# Antibody mutations against endonuclease MutS2

How does an antibody hold a helix that ends in three consecutive arginines, followed by a serine and a leucine? This site on endonuclease MutS2, from Eubacteriales, put positive charge, exposed backbone and a hydrophobic tip side by side, next to a second helix and a loop.

The target sequence was: MTDLERVDALKVVTSVIARCERTQPKFVTGTSQHTLLKNRIQAMKIAQDLLAGHGAGRYPLQDLSAALEPLSSIIRKCEKARSKYEPGSGQYGRFQGIIRAMELSRTMIENELRRRSL

The starting antibody Fv was: VH: QVQLVQSGAEVKKPGASVKVSCKASGYTFLDGTIHWVRQAPGQGLEWMGRIYVDDGNTKYAPRLQDRVTMTRDTSTSTVYMELSSLRSEDTAVYYCARTSFHSEDNYWGQGTTVTVSS VL: DVVMTQSPLSLPVTLGQPASISCKSSQSLLTKNGETGLHWFQQRPGQSPRRLIYKVSNRDSGVPDRFSGSGSGTDFTLKISRVEAEDVGVYYCMQGYNDVHTFGQGTRLEIK

This is the structural model for those sequences.
Amino acid sequence: MTDLERVDALKVVTSVIARCERTQPKFVTGTSQHTLLKNRIQAMKIAQDLLAGHGAGRYPLQDLSAALEPLSSIIRKCEKARSKYEPGSGQYGRFQGIIRAMELSRTMIENELRRRSL
Amino acid sequence: QVQLVQSGAEVKKPGASVKVSCKASGYTFLDGTIHWVRQAPGQGLEWMGRIYVDDGNTKYAPRLQDRVTMTRDTSTSTVYMELSSLRSEDTAVYYCARTSFHSEDNYWGQGTTVTVSS
Amino acid sequence: DVVMTQSPLSLPVTLGQPASISCKSSQSLLTKNGETGLHWFQQRPGQSPRRLIYKVSNRDSGVPDRFSGSGSGTDFTLKISRVEAEDVGVYYCMQGYNDVHTFGQGTRLEIK
């Protein structure tokens, strides 16, 4: 992963966090939609720290492990949404950018988990 | 090829401190984690802690947290483990082991015998 | 603290026969992503430890396929399908739950 790829992924993750944070308060606490967004925001904030070169050793193992599925969930949602657009269109490219950023985010978390275990 | 070479055997008196070195070669030094494991004569393995080489972040076994310090010197590709207030039960072979950010590789040093006797 | 308990502590085995080592944890090692940080190490006489198995069932590079790991939750097993002379040594399970590692007390494997 190049430095340019990390910077691009960090920008995308930051943008998606902001969107989720604006959307979450529209749901009642305790509902499945509120919980889904909470888990996605938490997962992306962990990834954001790791992509920025921070956060190594700051997160418990369970928080890192719990972050992987919410990121995969975003990827699946974006893959479904992307399939509705022509390759080369602006919307296809936007979803492809989000998918790539979430894939790199998962890789950063997996790498952190790997280096902690003897 | 990855190699971890530890400092030589030491004999110490109760109450003293010992500092064991672990010099790494054959990989990018900043890419990994160094763990320390000790083994008293005729006994099993005890994990002492680990250090992230890139930023110096540490985690220690709770039983040893008051007495152990791990540091690194990136200019010499060396990690250090210092154990203070030595007791006879600290007599052991001390091993360093490396784990990687990028792979599941697991490499061990040759061990350093520390003897604590009056 | 997570306590790891191995059995048996001493395991005499006839050359060419199977061997089985049990490891039990005081609490579940299952993480939210379904992975389990349970690893197996071998220490031959006079040598440094080496890891054999990581995350329950994955063999490290260079480990013969006669070694296998299994289990879930709190109960784990290391198996050697046909013991060879080079397998003599002490075997340890280890867990990395909550970034703190603990080893089992070890199982000494000997050829009888």
């Amino acid at each position: 992963m190049t430095d340019l790829e990390r910077v691009d992924a960090l920008k995308v993750v930051t943008s998606v966090i902001a969107r989720c944070e604006r959307t979450q308060p529209k749901f009642v606490t305790g509902t499945s939609q509120h919980t889904l967004l909470k888990n996605r925001i938490q997962a992306m904030k962990i990834a954001q720290d790791l992509l920025a070169g921070h956060g190594a050793g700051r997160y418990p193992l369970q928080d890192l492990s719990a972050a992987l599925e919410p990121l995969s969930s975003i990827i699946r949602k974006c893959e479904k949404a992307r399939s509705k657009y022509e390759p080369g269109s602006g919307q296809y490219g936007r979803f492809q950018g989000i998918i790539r950023a979430m894939e790199l985010s998962r890789t950063m978390i997996e790498n952190e988990l790997r280096r902690r275990s003897l | 090829q990855v190699q971890l070479v530890q400092s030589g055997a030491e004999v110490k008196k109760p109450g003293a401190s010992v500092k064991v070195s672990c010099k790494a070669s054959g990989y990018t030094f900043l890419d990994g984690t160094i763990h320390w494991v000790r083994q008293a004569p005729g006994q099993g393995l005890e994990w002492m802690g680990r250090i992230y080489v890139d930023d110096g972040n540490t985690k220690y076994a709770p039983r040893l947290q008051d007495r152990v310090t791990m540091t690194r010197d990136t200019s010499t590709s060396t990690v250090y483990m210092e154990l203070s207030s030595l007791r006879s039960e600290d007599t052991a072979v001390y091993y360093c082991a490396r784990t990687s950010f990028h792979s599941e590789d697991n490499y061990w040093g040759q061990g350093t015998t520390v003897t604590v006797s009056s | 603290d997570v306590v790891m308990t191995q059995s048996p502590l001493s395991l005499p085995v006839t050359l060419g026969q199977p061997a089985s080592i049990s490891c039990k944890s005081s609490q579940s090692l299952l993480t939210k992503n379904g992975e389990t940080g349970l690893h197996w190490f071998q220490q031959r006489p006079g040598q440094s430890p080496r890891r054999l198995i990581y995350k329950v069932s994955n063999r490290d590079s260079g480990v013969p396929d006669r070694f296998s790991g299994s289990g879930s939750g709190t109960d784990f097993t290391l198996k050697i399908s046909r013991v060879e002379a080079e397998d003599v040594g002490v075997y340890y399970c280890m867990q990395g739950y909550n970034d703190v590692h603990t080893f089992g007390q070890g199982t000494r494997l000997e050829i009888k």

All structures and binding changes were computational predictions, and none was confirmed by measurement. Antibody residues are labelled heavy or light and numbered sequentially along each chain; unlabelled residues belong to the target. Each mutant was made from, and compared with, the best design so far, which we will call the template.

Mutant 1 had lysine in place of heavy Phe101, which lay against Asn111 and Arg115. The mutation appeared highly beneficial to predicted binding, and this became the template. Lysine kept those contacts, while heavy Gly32 and heavy Thr33 gained hydrogen bonds to Arg115. Removing the ring may have let that arginine settle better, despite the like charge nearby.

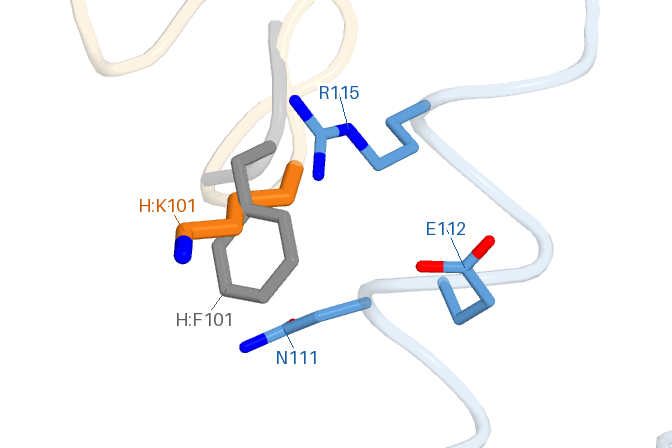
Lysine (orange) in place of heavy Phe101 (gray), with target Asn111, Glu112 and Arg115 (blue). Each close-up shows one of several predicted models, with close polar atoms joined by dashes; the description keeps to bonds found in a majority of the models.

Mutant 2 combined glutamine in place of heavy Ser103, which grazed Arg114, with valine in place of light Gly96, which grazed Leu61. Together, the prediction ran, they would severely compromise binding. Glutamine met Arg114 and valine met Ser117, but three hydrogen bonds to Arg115 disappeared. Added bulk at either position may have displaced the target's tail.

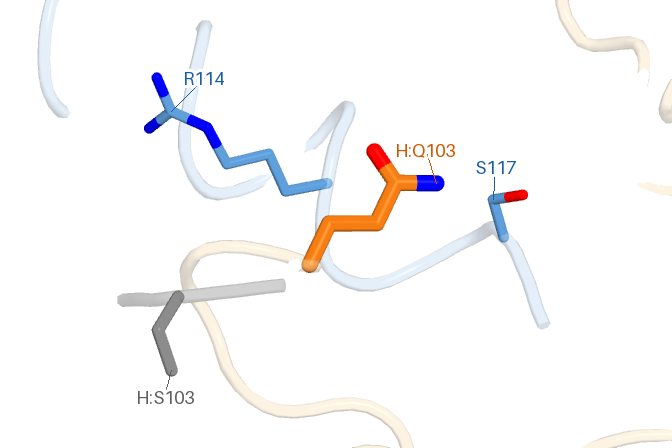
Glutamine in place of heavy Ser103, with Arg114 and Ser117, the old binder overlaid on the new pose.

Mutant 3 had tryptophan in place of light His101, which touched Leu118 and hydrogen-bonded to its backbone and that of Arg116. In silico, affinity declined sharply. The mutant could not be placed reliably, so crowding by the larger ring is only a guess.

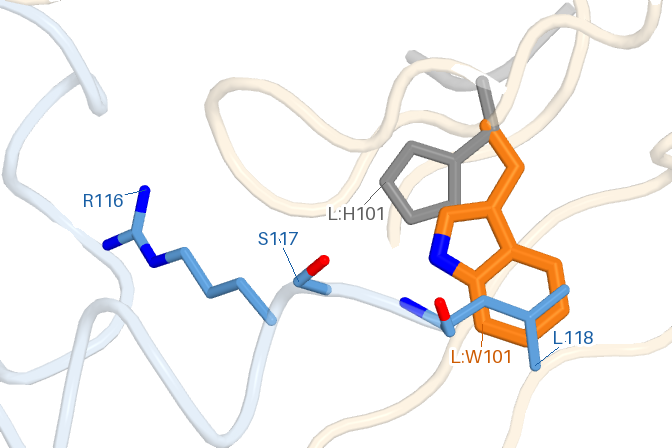
Tryptophan in place of light His101, overlaid on the earlier pose, with Arg116, Ser117 and Leu118.

Mutant 4 had tryptophan in place of heavy Tyr52, which touched Ala56 and Arg115 and hydrogen-bonded to Glu112 and Arg116. Carrying it, the antibody was impaired in predicted binding. Tryptophan bonded to the Arg115 backbone instead, while heavy Gly32 and heavy Thr33 each lost a bond to that arginine, perhaps disturbed by the bulkier ring.

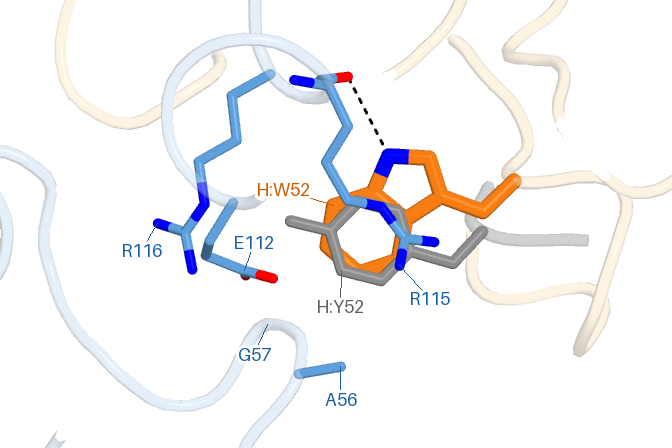
Tryptophan in place of heavy Tyr52, with Ala56, Gly57, Glu112, Arg115 and Arg116.

Mutant 5 had leucine in place of light Thr31, which only brushed Leu61, Gln62 and Ser65. This appeared beneficial to modelled binding and entered the template. Leucine's contacts were equally faint, and although heavy Asn57 now reached Gly57, the contacts offered no clear explanation.

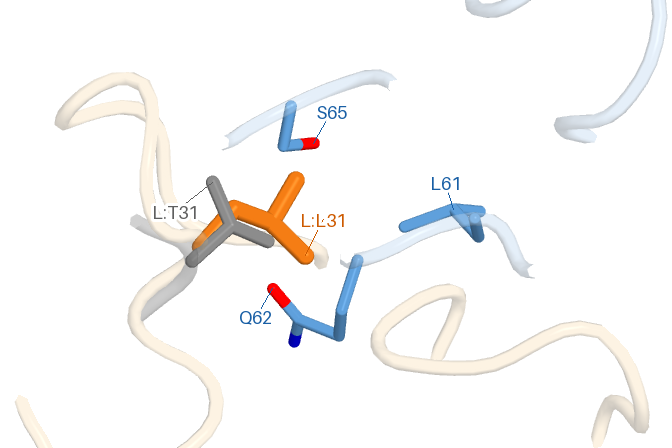
Leucine in place of light Thr31, with Leu61, Gln62 and Ser65.

Mutant 6 paired aspartate in place of heavy Thr33 with phenylalanine in place of light Asp99. The threonine had hydrogen-bonded to Arg115's backbone and side chain; light Asp99 had bonded to the Leu61 backbone and salt-bridged Arg116. With both mutations, binding was expected to suffer greatly. The new aspartate salt-bridged Arg115, and phenylalanine lay against Arg58, Tyr59, Pro60 and Arg116. These gains apparently could not repay the lost polar bonds, though neither mutation could be singled out.

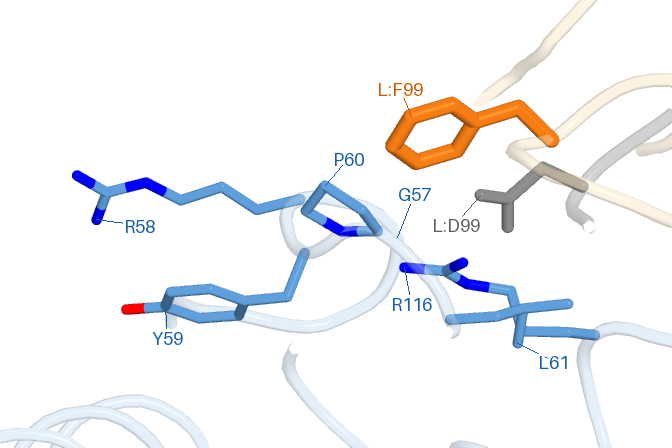
Phenylalanine in place of light Asp99, with Gly57 through Leu61 and Arg116.

Mutant 7 had glutamine in place of heavy His102, at the fringe of Asn111 and Arg114. Computed affinity was on par with the template, which stayed. Glutamine remained just as peripheral, probably explaining the indifference.

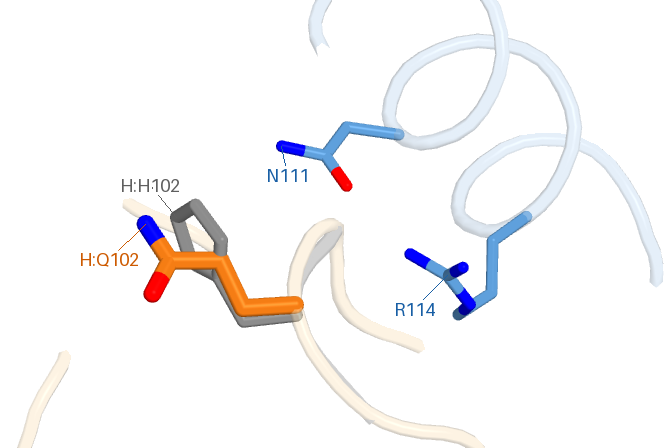
Glutamine in place of heavy His102, with Asn111 and Arg114.

Mutant 8 had valine in place of light Leu31, which skimmed Leu61, Gln62 and Ser65. With valine, the antibody was greatly impaired in predicted binding. Valine pressed on Leu61, while neighbouring light Lys32 lost its packing against Ser65 and Ala66. Valine, like threonine, branches close to the backbone, which may suit this loop poorly.

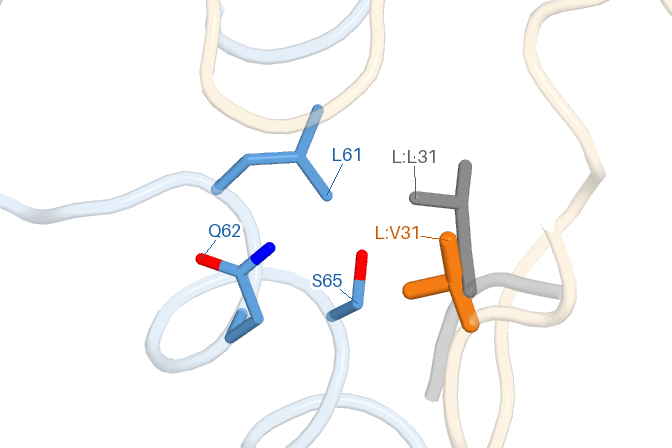
Valine in place of light Leu31, with Leu61, Gln62 and Ser65.

Mutant 9 combined serine in place of heavy Asn57, which touched Gly57, with phenylalanine in place of heavy Lys101, which touched Asn111 and Arg115. The pair appeared highly detrimental to computed binding. Serine scarcely reached Gly57; phenylalanine added contacts with Met108 and Glu112, but the Arg115 bonds gained in mutant 1 vanished. That reversal implicated the ring without clearing the serine.

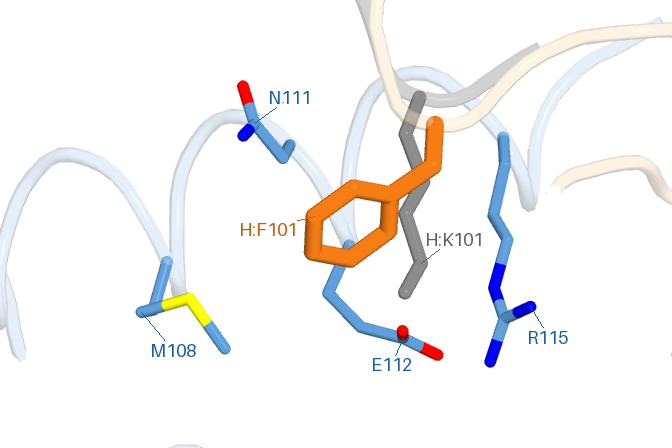
Phenylalanine in place of heavy Lys101, with Met108, Asn111, Glu112 and Arg115.

Mutant 10 had glutamine in place of heavy Thr33, a hydrogen-bond partner of Arg115. Modelling indicated that this would compromise binding. Glutamine bonded to the backbone of Arg115 and Arg116, but light His101 lost both its backbone bonds, suggesting that the longer side chain shifted the tail.

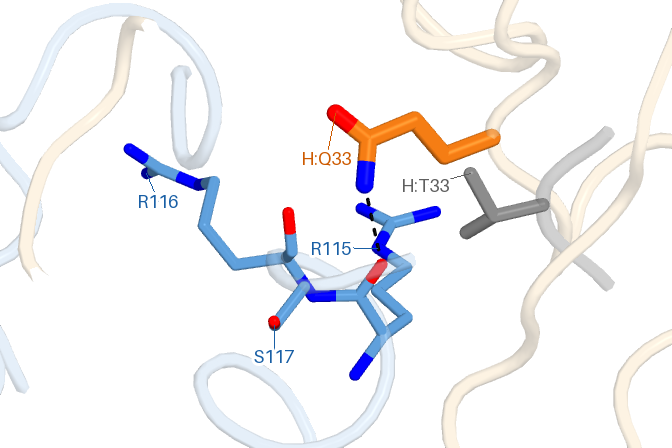
Glutamine in place of heavy Thr33, with Arg115, Arg116 and Ser117.

Mutant 11 had leucine in place of heavy Tyr52 and proline in place of light Lys32. The tyrosine had spanned Ala56, Gly57, Glu112, Arg115 and Arg116; the lysine had touched Gln62, Ser65 and Ala66. In silico, affinity improved, and both mutations joined the template. Leucine rested on the two arginines, proline on Ser65 and Ala66, and heavy Asp55 gained contacts with Gly55 and Gly57. A smaller side chain may have let the heavy loop approach, or proline may have stiffened the light loop; neither was tested alone.

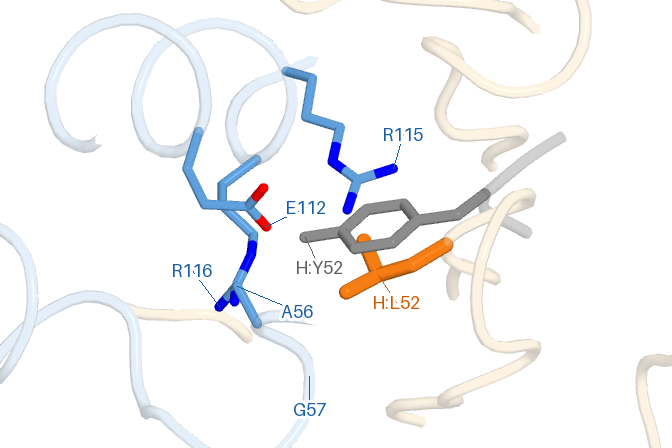
Leucine in place of heavy Tyr52, with Ala56, Gly57, Glu112, Arg115 and Arg116.

Mutant 12 had isoleucine in place of heavy Asn57, which bonded to the Gly57 backbone, and leucine in place of heavy Glu104, which salt-bridged Arg114. Carrying both, the antibody was essentially unchanged in predicted binding, and neither was kept. Each still touched its partner, so packing may have offset the lost polar bonds.

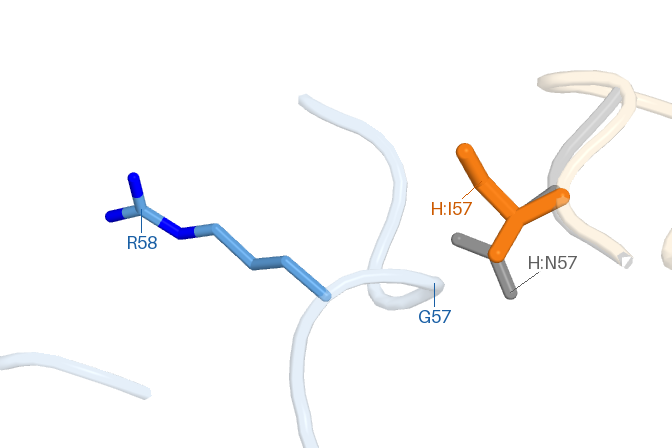
Isoleucine in place of heavy Asn57, with Gly57 and Arg58.

Mutant 13 had threonine in place of light Asn98, which grazed Leu61, and asparagine in place of light His101, which held the Arg116 and Leu118 backbone. The pair appeared inconsequential for modelled binding and was set aside. Threonine stayed marginal, while asparagine kept the Leu118 bond and touched Ser117, which may have sufficed.

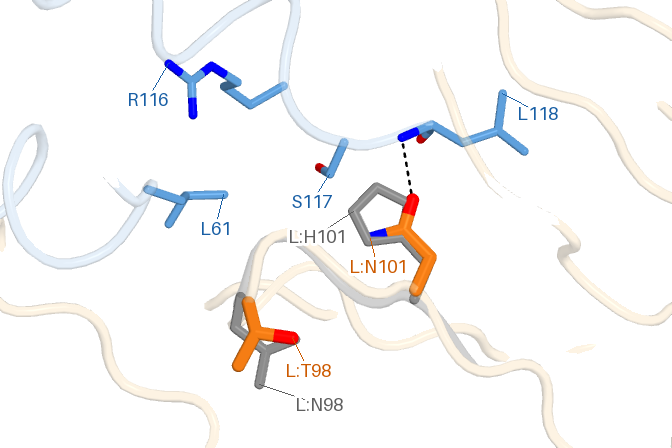
Asparagine in place of light His101 and threonine in place of light Asn98, with Leu61 and Arg116 through Leu118.

Mutant 14 had phenylalanine in place of light Tyr97, which lay against Gln62. This would probably leave binding untouched, by the prediction, so the template stood. The packing and a main-chain hydrogen bond to Gln62 survived, suggesting that the hydroxyl was dispensable.

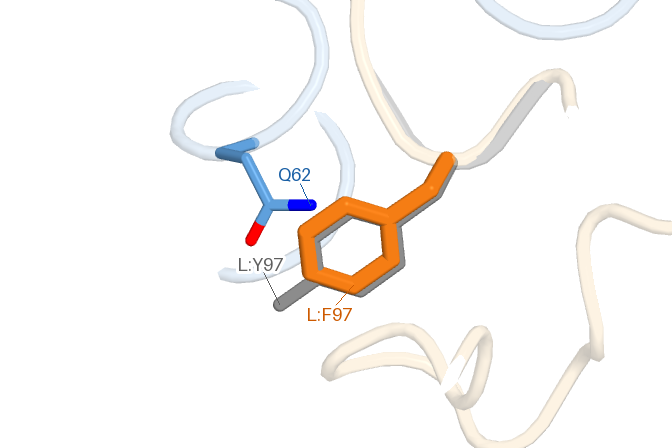
Phenylalanine in place of light Tyr97, with Gln62.

Mutant 15 had asparagine in place of heavy Asp54, which salt-bridged Arg115, and aspartate in place of light Asn33, which contacted Ser65 and Leu68. Computed affinity roughly matched the template's, and neither was retained. Asparagine hydrogen-bonded to Arg115 and aspartate preserved the old contacts, so similar shapes seemed enough.

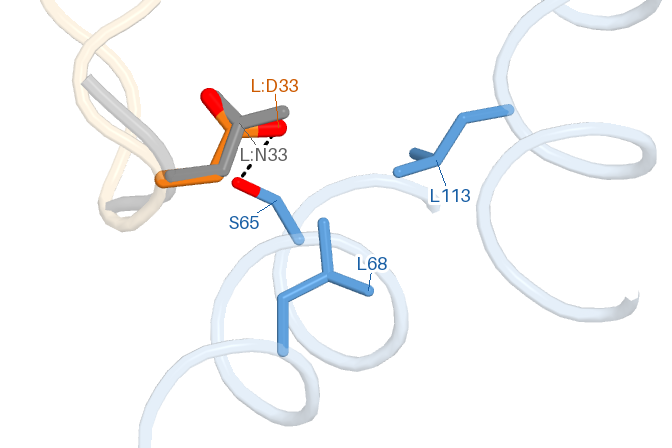
Aspartate in place of light Asn33, with Ser65, Leu68 and Leu113.

Mutant 16 had proline in place of heavy Thr33, which touched Arg115 and bonded to its backbone. With proline, the antibody was severely impaired in predicted binding. The packing remained, but that bond went, as did those from heavy Gly32 and heavy Thr99. Having neither a hydroxyl nor an amide hydrogen, proline probably could not sustain this network.

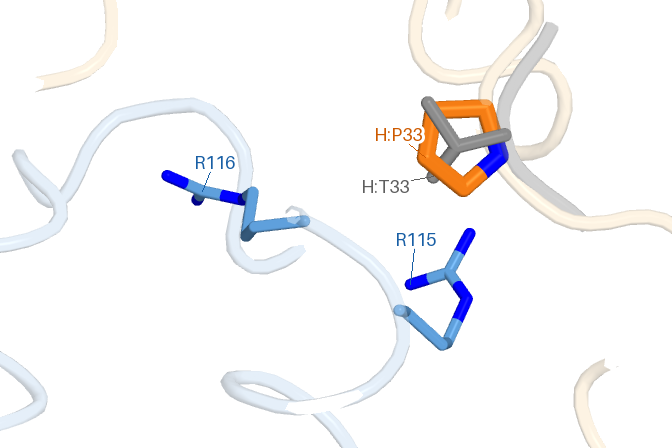
Proline in place of heavy Thr33, with Arg115 and Arg116.

Mutant 17 had glutamate in place of heavy Asp31, which hardly reached Arg115. It appeared inconsequential for predicted binding and was not kept, presumably because the longer acid remained at the margin too.

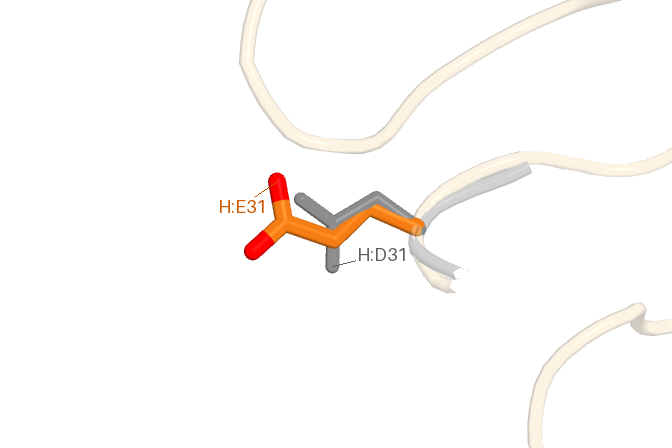
Glutamate in place of heavy Asp31, with no target residue near enough to draw.

The best design was therefore mutant 11, predicted to bind far better than the start. It carried heavy Leu52, heavy Lys101, light Leu31 and light Pro32.

Its sequence was: VH: QVQLVQSGAEVKKPGASVKVSCKASGYTFLDGTIHWVRQAPGQGLEWMGRILVDDGNTKYAPRLQDRVTMTRDTSTSTVYMELSSLRSEDTAVYYCARTSKHSEDNYWGQGTTVTVSS VL: DVVMTQSPLSLPVTLGQPASISCKSSQSLLLPNGETGLHWFQQRPGQSPRRLIYKVSNRDSGVPDRFSGSGSGTDFTLKISRVEAEDVGVYYCMQGYNDVHTFGQGTRLEIK

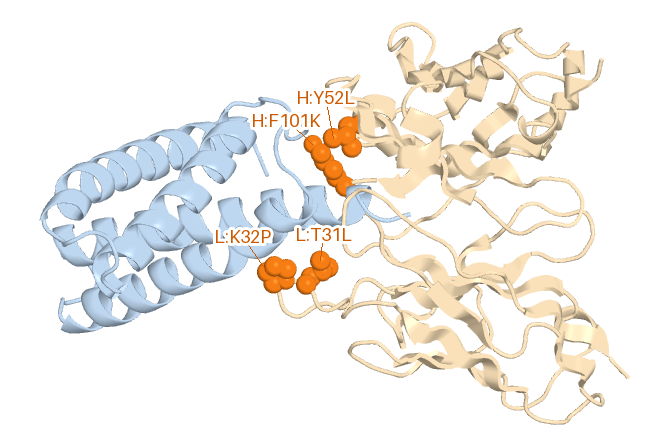
The final complex, with the target pale blue, the antibody pale orange and the mutated side chains as orange spheres.

So what did this target want? The predictions favored hydrogen bonds along its tail: heavy Gly32, heavy Thr33 and heavy Thr99 around Arg115, and a modest polar side chain, histidine or perhaps asparagine, at light 101. Leu118 nestled among heavy His35, heavy Trp108, light Phe41 and light Met94, none of them varied. Acids met the arginines; in paired mutants, heavy Asp54 and heavy Glu104 seemed replaceable, whereas light Asp99 looked safer to keep.

Around that core, the predictions favored lysine over phenylalanine at heavy 101, leucine over threonine or valine at light 31, and heavy Leu52 together with light Pro32. They argued against tryptophan at heavy 52 or light 101, against replacing heavy Thr33, and against enlarging heavy Ser103 and light Gly96 together. Extra packing tended to be a poor bargain when it cost several hydrogen bonds to the tail.